# Mutating a nanobody against a Streptomycetaceae SseB family protein

Target, an SseB family protein or possibly one domain of it: MLRIRTTGRSWEEIRAVTHPRAGHCGRFETAKARKDRIKMTAGRREPELTNSMRAAAKQRPGQWLYSIDPGFDPEGEVPAHGVVGAWQIDQTGNVVRFMHNPNYKPSPMALGLTPPVNDLENKLQLTATGYCSEQVFLDELLRAEILVYSTPERQRPFVISGENDRGVLEGCTSPDYLPQDWPGAVPMPVRVLAKIPGGVDLRINPGSRVTVTIPFEDLYQAIAASPETSDEGWK

Starting nanobody: QVQLVESGGGLVQAGGSLRLSCAASGFTFRPYSVYWYRQAPGKEREWVAAILIILGFTEYADSVKGRFTISRDNAKNTVYLQMNSLKPEDTAVYYCYVDTRRGYWGQGTQVTVSA

This is the structural model for those sequences.
């Protein structure tokens, strides 16, 4: 077994094997954002009132002018949680106040998350923001490849010795999320995790604003419950 | 297909009451504002009342404040205008308008208040 040590971390090269650890079912911890970086809090600044909106208000006395989350098409049907609030317009066409929607759910775009570059990254952001179920994310994950820690010399996956007796495999949804201190990465189908002896937990996009850790037991059960649609997809 | 259907208009004596309904089909009111307008013969269309559905806030023209109440029934996808203490100057065709970015008008319902 090849071990690599970097700043306070121990990395082990994965050899191919097939005995997933039997375990108890744990709750998924979906992608989470740091509380102070991603969540919009009560009392946030009003949306900026633009000159274009002032002109629109002049044509709509006694009406309301909606502020729509940038993750939605304002020409389409917008769900209630996609409405940031409304500008109140008086009878002379002047804007008098902004009225917040207490059920507003900020989209990834409204939170300033980097636009996703693939389906897995998109589902991760949507799940982290409550727009997508954990199951939809997990289904996409099981179809995906992730970029996992490796070295140019070995070109094989490595795991981190975990905080408990279980290792952790760190992977990234795209090259944009690769930690700068990684010497390299290799693609790995997520389903391969079931074949690692003793099992490993999966951490996706470590150190980013949106990261998730999936316990091995939950990942293994999901793989077992969702077999490939074609045997040719497995070797 | 989007449609707005107003109903509940009619003839009433001064001091009487009517309740207008605006029922939507082809979409739901929930994320939008609903407005009542009226137009008397020879006059321009006049704003009467509004409800911001998502927040439940209501606003009224000064001429109807205290007499008219706008409300909603989300389960029936319907907005109401309860008109009390009606006066002859309330005589008009009443229109429902929904702010859905494109804006939809109903065809109107006649309200006539006799002296």
């Amino acid at each position: 077994m090849l071990r690599i040590r970097t700043t306070g971390r121990s990395w082990e090269e994965i050899r191919a094997v097939t005995h997933p650890r039997a375990g108890h079912c744990g709750r998924f911890e979906t992608a989470k954002a740091r509380k102070d970086r991603i969540k919009m809090t009560a009392g946030r600044r009003e949306p900026e009132l633009t000159n274009s909106m002032r002109a629109a208000a002049k044509q709509r006395p006694g009406q309301w002018l909606y502020s729509i989350d940038p993750g939605f098409d304002p020409e389409g049907e917008v769900p209630a949680h996609g409405v940031v609030g409304a500008w109140q317009i008086d009878q002379t066409g002047n804007v008098v106040r902004f009225m917040h929607n207490p059920n507003y759910k900020p989209s990834p775009m409204a939170l300033g998350l980097t636009p996703p570059v693939n389906d897995l990254e998109n589902k991760l952001q949507l799940t982290a923001t409550g727009y997508c179920s954990e199951q939809v994310f997990l289904d996409e994950l099981l179809r995906a490849e992730i970029l996992v820690y490796s070295t140019p010399e070995r070109q094989r996956p490595f795991v981190i010795s975990g905080e408990n007796d279980r290792g952790v495999l760190e992977g990234c949804t795209s090259p944009d999320y690769l930690p700068q201190d990684w010497p390299g990465a290799v693609p790995m189908p997520v389903r391969v995790l079931a074949k690692i002896p003793g099992g490993v937990d999966l951490r996706i996009n470590p150190g980013s604003r949106v990261t998730v850790t999936i316990p091995f037991e939950d990942l293994y059960q999901a793989i077992a419950a969702s077999p490939e649609t074609s045997d040719e997809g497995w070797k | 297909q989007v449609q707005l259907v107003e109903s509940g208009g009619g003839l009433v004596q001064a001091g009487g009451s009517l309740r207008l309904s605006c029922a939507a089909s082809g979409f739901t009111f929930r994320p939008y504002s609903v407005y009542w307008y009226r137009q008397a013969p020879g006059k321009e269309r006049e704003w009467v009342a509004a409800i911001l559905i998502i927040l439940g806030f209501t606003e009224y023209a000064d001429s109807v404040k205290g007499r008219f109440t706008i409300s909603r029934d989300n389960a029936k996808n319907t907005v109401y205008l309860q008109m009390n203490s009606l006066k002859p100057e309330d005589t008009a065709v009443y229109y429902c308008y929904v702010d859905t970015r494109r804006g939809y008008w109903g065809q109107g319902t006649q309200v006539t208040v006799s002296a």

The site on the target centres on a strand bearing Gln63, Trp64 and Tyr66, with Arg60, the Asp73–Pro79 loop and Met99 around it. Numbering is sequential along each chain, with no antibody scheme. All structures and binding effects here are computed predictions, not experimental findings. Each variant is compared with the parent sequence, the best design up to that point.

## P31R, Y35Q and R101L

Problem: The nanobody's Pro31 backbone hydrogen-bonds to target Tyr66, its Tyr35 engages target Gln63 and Trp64, and its Arg101 holds target Pro74. Do these mutations help or hurt?

Solution: They hurt, by prediction, and are dropped. No reliable pose emerges, so the loss cannot be traced to any one of them.

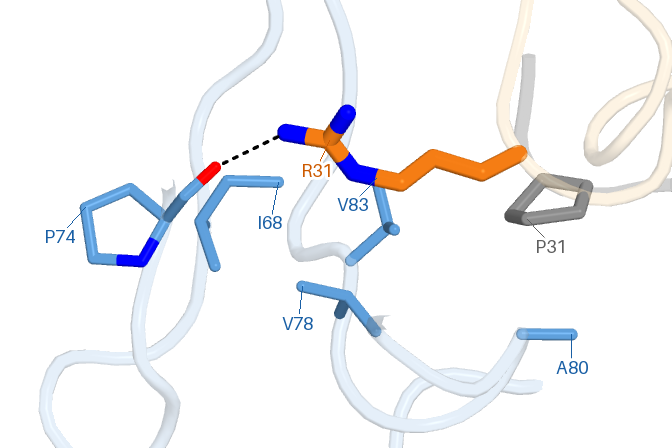
P31R beside target Ile68, Pro74, Val78 and Val83, with the old side chain gray, the new one orange and the target blue. Each close-up shows one of several predicted models, with close polar atoms joined by dashes; the text counts only contacts that most of the models share.

## S33K

Problem: Ser33 in CDR1 hydrogen-bonds to target Tyr66. Which binds more strongly, S33K or the parent sequence?

Solution: The parent sequence, by a wide predicted margin. The variant's placement is uncertain, but long, charged lysine probably cannot fit where serine does.

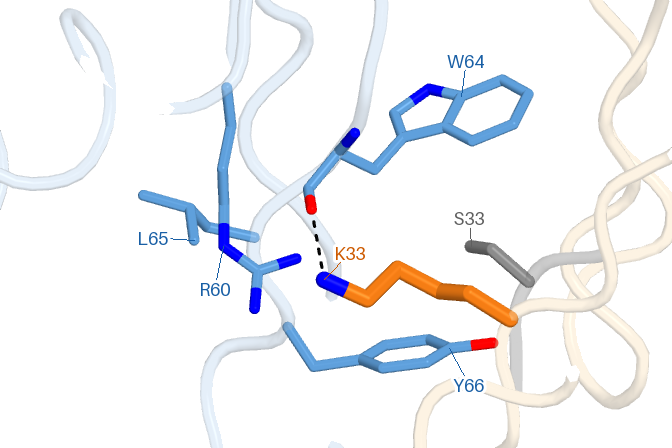
S33K near target Arg60, Trp64 and Tyr66.

## Y32Q

Problem: Tyr32 in CDR1 rests against target Tyr66 and bonds to it through the backbone. What would you expect from Y32Q?

Solution: Expect stronger binding, probably, and Y32Q is carried forward. Glutamine keeps both interactions. The nanobody's Ile54 and Leu55 reach target Tyr66 and its Phe29 meets target Gly76, while its Trp47 leaves target Gly62. A slimmer side chain may let the loops resettle in this background.

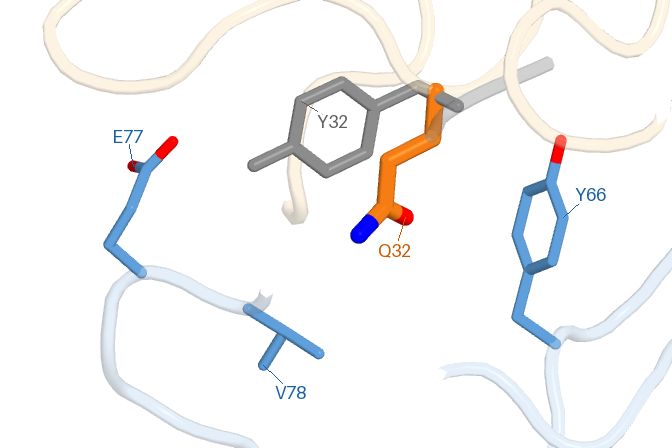
Y32Q with target Tyr66, Glu77 and Val78.

## L52V and L55A

Problem: In CDR2, Leu52 lies on target Trp64, and Leu55 on target Tyr66 and Asn101. How does shortening both alter recognition?

Solution: Predicted recognition worsens sharply, and the pair is discarded. There is no dependable pose, though smaller side chains plausibly leave the target's aromatic rings poorly covered.

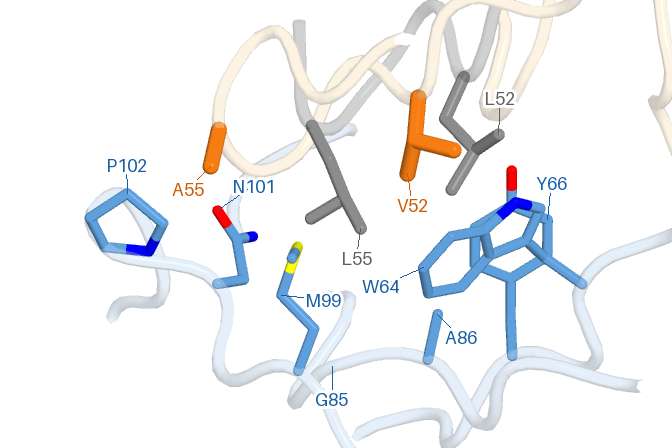
L52V and L55A near target Trp64, Tyr66 and Met99.

## S33G and L52Q

Problem: Ser33 now only grazes target Tyr66, while Leu52 contacts target Trp64. Does binding get better or worse with this variant?

Solution: Much worse, the prediction says, so neither mutation stays. No convincing complex forms. Glycine may loosen CDR1, and polar glutamine may suit the tryptophan surface poorly.

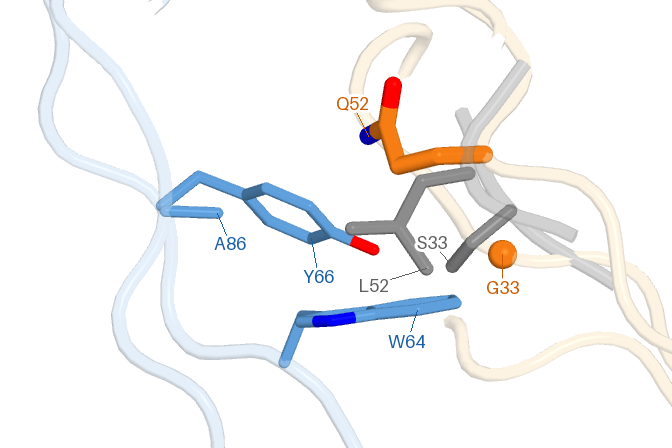
S33G and L52Q with target Trp64, Tyr66 and Ala86.

## F29Y

Problem: Phe29 in CDR1 leans on target Gly76 and Glu77. Does adding a hydroxyl help or hurt?

Solution: Neither, by prediction, and the parent sequence stands. Tyrosine merely brushes target Glu75, so the hydroxyl seems to find no useful partner here.

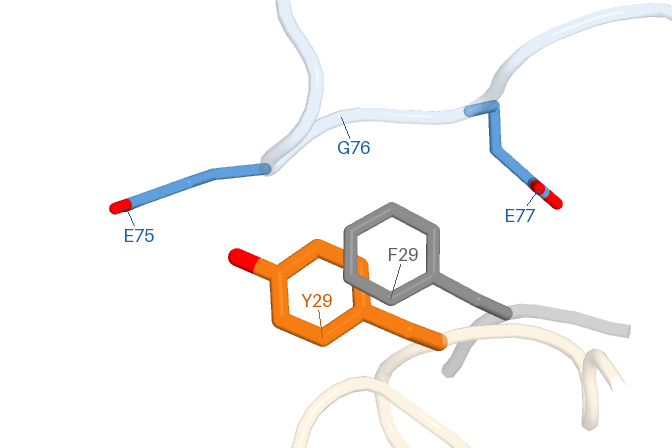
F29Y beside target Glu75, Gly76 and Glu77.

## R30S

Problem: Arg30 in CDR1 skims target Glu77 through Ala80. How does R30S rank against the parent sequence?

Solution: The parent sequence is predicted to bind more strongly and is retained. Serine makes no lasting contact, the nanobody's Phe29 leaves the target loop, and its Gln32 loses the bond to target Tyr66. Arginine may steady this arrangement of CDR1.

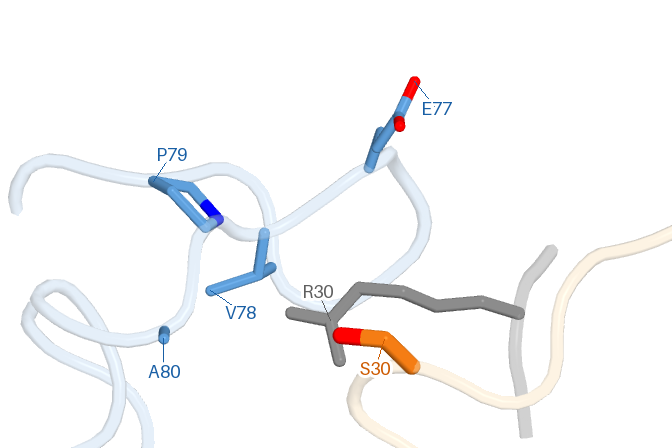
R30S near target Glu77, Val78, Pro79 and Ala80.

## Q32G and L55N

Problem: Gln32 and Leu55 both touch target Tyr66, and Leu55 also meets target Asn101. What would you expect from these replacements?

Solution: Expect far weaker binding; both are rejected. The pose is unresolved, but stripping one side chain and making the other polar could deprive target Tyr66 of packing.

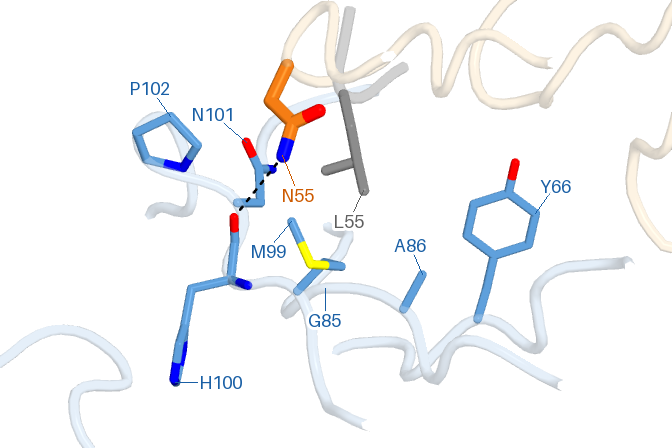
L55N near target Tyr66, Met99 and Asn101.

## F29Y, Y35H and L52S

Problem: Phe29 touches target Gly76 and Glu77, Tyr35 lies on target Gln63 and bonds to the target's Trp64 backbone, and Leu52 covers that tryptophan. How do these mutations alter recognition?

Solution: Modelled recognition worsens greatly, with no trustworthy pose, and the variant is dropped. F29Y alone is neutral, which casts suspicion on the other two.

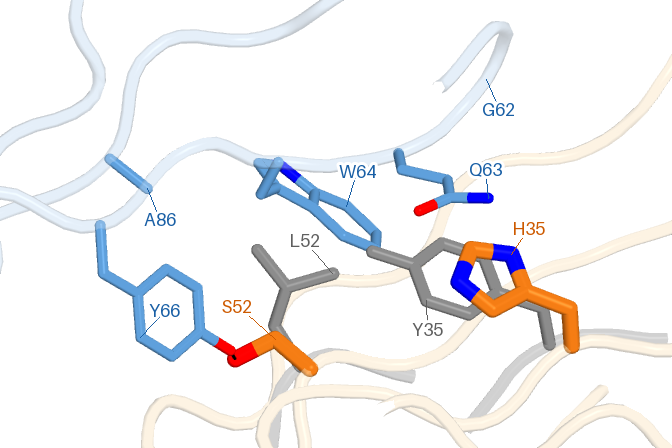
Y35H and L52S with target Gln63, Trp64 and Tyr66.

## Y35H and F57R

Problem: Tyr35 engages target Gln63 and Trp64, and Phe57 in CDR2 sits on target Met99. Is binding better or worse with this pair?

Solution: Worse, in the prediction, so the parent sequence stays. The geometry is uncertain. Histidine may fall short of tyrosine's hydrogen bond, and charged arginine may suit methionine poorly.

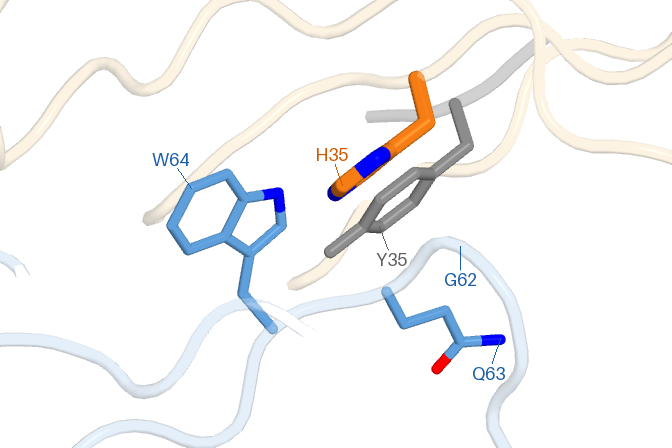
Y35H beside target Gly62, Gln63 and Trp64.

## L52I and F57I

Problem: Leu52 contacts target Trp64, and Phe57 contacts target Met99. Do two isoleucines help or hurt?

Solution: They are predicted to help, and both join the parent sequence. Ile52 spans target Trp64 and Tyr66, while Ile57 spans target Trp64 and Met99. The nanobody's Phe29 and Arg30 gain hydrogen bonds to the target loop's backbone, although its Gln32 and Leu55 stop packing against target Tyr66. The branched pair may fit the tryptophan more snugly, but neither is tested alone.

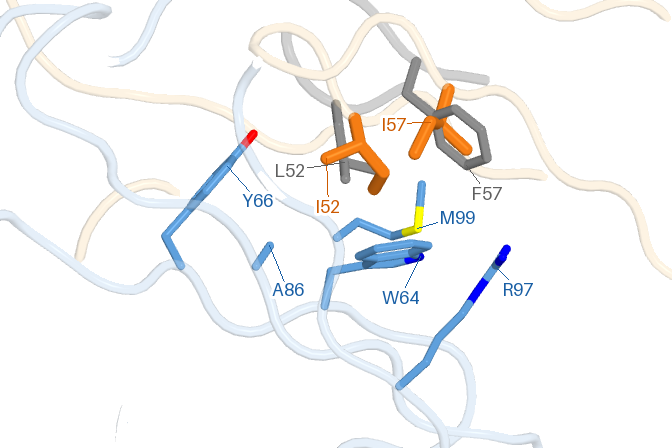
L52I and F57I around target Trp64, Tyr66 and Met99.

## F29Y, R30S and Q32Y

Problem: Phe29 touches target Glu77 and bonds to target Val78, Arg30 bonds to the backbone of target Pro74 and Gly76, and Gln32 bonds to target Tyr66. Which binds more strongly, this variant or the parent sequence?

Solution: The variant is predicted stronger, and all three mutations are kept. Tyr29 lies along target Glu77–Pro79. Tyr32 meets target Tyr66 and Val83 and hydrogen-bonds to the target's Val78 backbone. Ser30 has no lasting contact and the nanobody's Pro31 loses packing, but its Thr28 and Arg101 gain bonds to the target loop. CDR1 seems to rearrange as a unit, which may explain why previously unhelpful residues now work together.

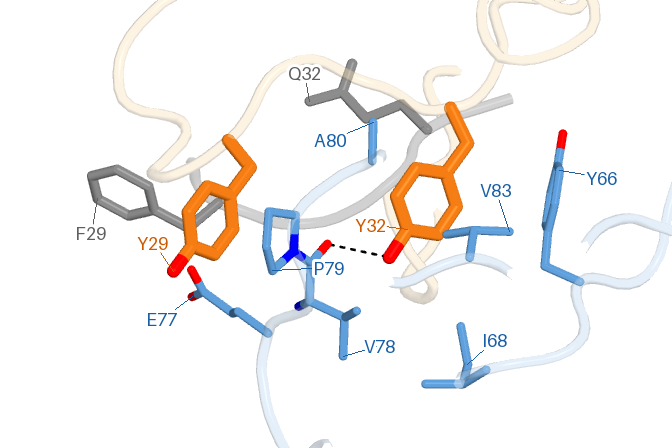
F29Y and Q32Y with target Tyr66, Glu77, Val78, Pro79 and Val83.

## L55I and Y97L

Problem: Leu55 covers target Trp64 and Met99, while Tyr97 in CDR3 grazes target Arg60 and Gln63. What would you expect from these swaps?

Solution: Expect roughly unchanged binding; neither is adopted. Ile55 touches target Ala86 and Met99, Leu97 stays marginal, and the nanobody's Asp99 and Trp47 gain contacts without net benefit. Keeping position 55 hydrophobic may be enough.

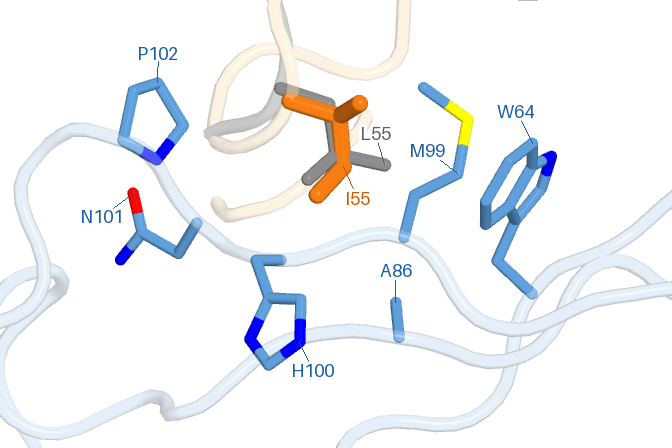
L55I near target Trp64, Ala86 and Met99.

## Y29F

Problem: Tyr29 rests along target Glu77, Val78 and Pro79. How does removing its hydroxyl alter recognition?

Solution: Predicted recognition worsens markedly, so tyrosine stays. Phenylalanine loses steady contact. Despite gains at the nanobody's Pro31 and Ser33, its Thr28 releases target Glu77 and its Ile57 leaves target Met99. Tyrosine evidently matters in this background, although no hydrogen bond from its hydroxyl explains why.

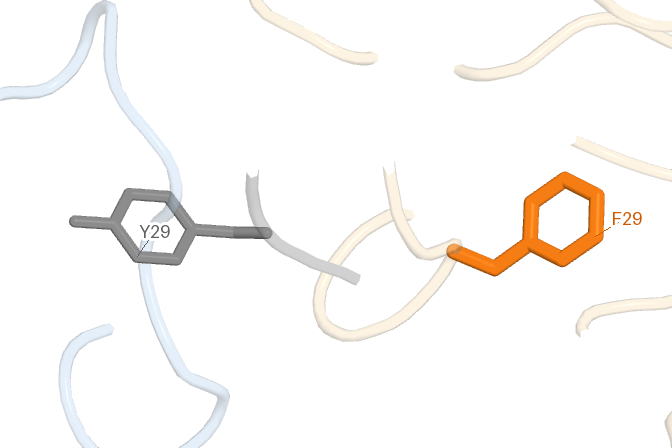
Y29F, with the old binder laid onto the new pose and no target residue close enough to draw.

## Y32V, Y35G and D99T

Problem: Tyr32 engages target Tyr66, Val78 and Val83, Tyr35 holds target Gln63 and Trp64, and Asp99 in CDR3 forms a salt bridge with target Arg60. Does binding get better or worse?

Solution: Far worse, as modelled, and the variant is discarded. No credible pose remains, perhaps because aromatic packing and a charge pair disappear together.

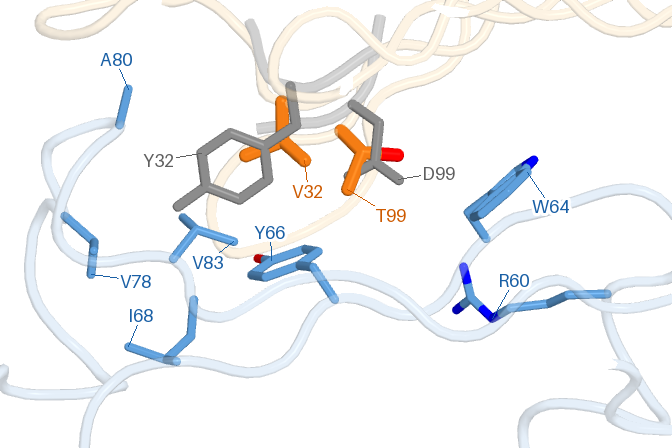
Y32V and D99T near target Arg60, Tyr66, Val78 and Val83.

## Y35R and I52F

Problem: Tyr35 lies on target Gln63 and bonds to the target's Trp64 backbone, while Ile52 contacts that tryptophan. Do these mutations help or hurt?

Solution: They hurt badly, by prediction, and are not kept. Phe52 still meets target Trp64, but Arg35 only brushes target Tyr66. In the nanobody's framework, Tyr37 loses target Gln63, and nearby Glu59 loses target Trp64. The replacements may disturb the fit along this strand.

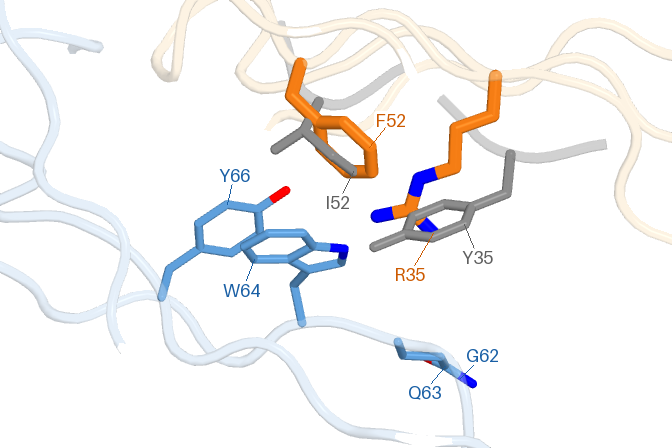
Y35R and I52F with target Gln63, Trp64 and Tyr66.

## What the target wants

The best design carries F29Y, R30S, L52I and F57I, with position 32 back at tyrosine. It is predicted to bind far better than the start, with moderate confidence in its interface.

Final sequence: QVQLVESGGGLVQAGGSLRLSCAASGFTYSPYSVYWYRQAPGKEREWVAAIIIILGITEYADSVKGRFTISRDNAKNTVYLQMNSLKPEDTAVYYCYVDTRRGYWGQGTQVTVSA

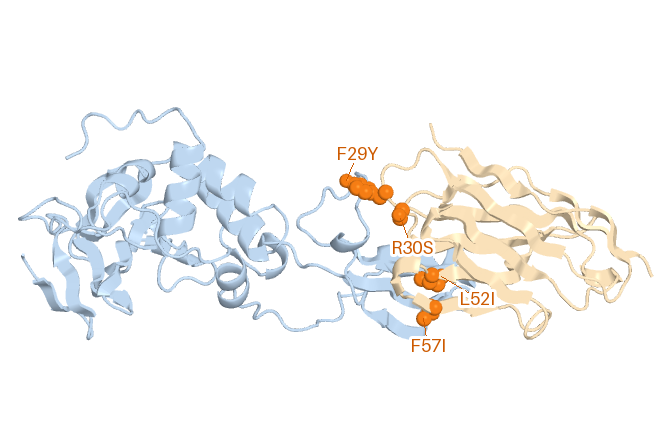
The final complex, with the target pale blue, the nanobody pale orange and side chains that differ from the start as orange spheres.

The predictions favor branched hydrophobic side chains at nanobody positions 52, 54, 55 and 57, covering target Trp64, Tyr66 and Met99. In CDR1 they favor small Ser33 beside target Tyr66, Tyr35 against target Gln63 and Trp64, and tyrosines at 29 and 32 along the target loop, though the choices at 29, 30 and 32 depend on their surroundings. Polar contacts complete the modelled interface: nanobody Thr28 with target Glu77, Tyr37 with target Gln63, Glu59 with target Trp64 and Gln88, Asp99 with target Arg60, and Arg101 with the target loop's backbone.

The clearest things to avoid are lysine at 33 and, in the final background, phenylalanine at 29. The predictions also disfavor replacing Tyr35 or putting small or polar residues in the CDR2 patch, although those mutations appear only in combinations.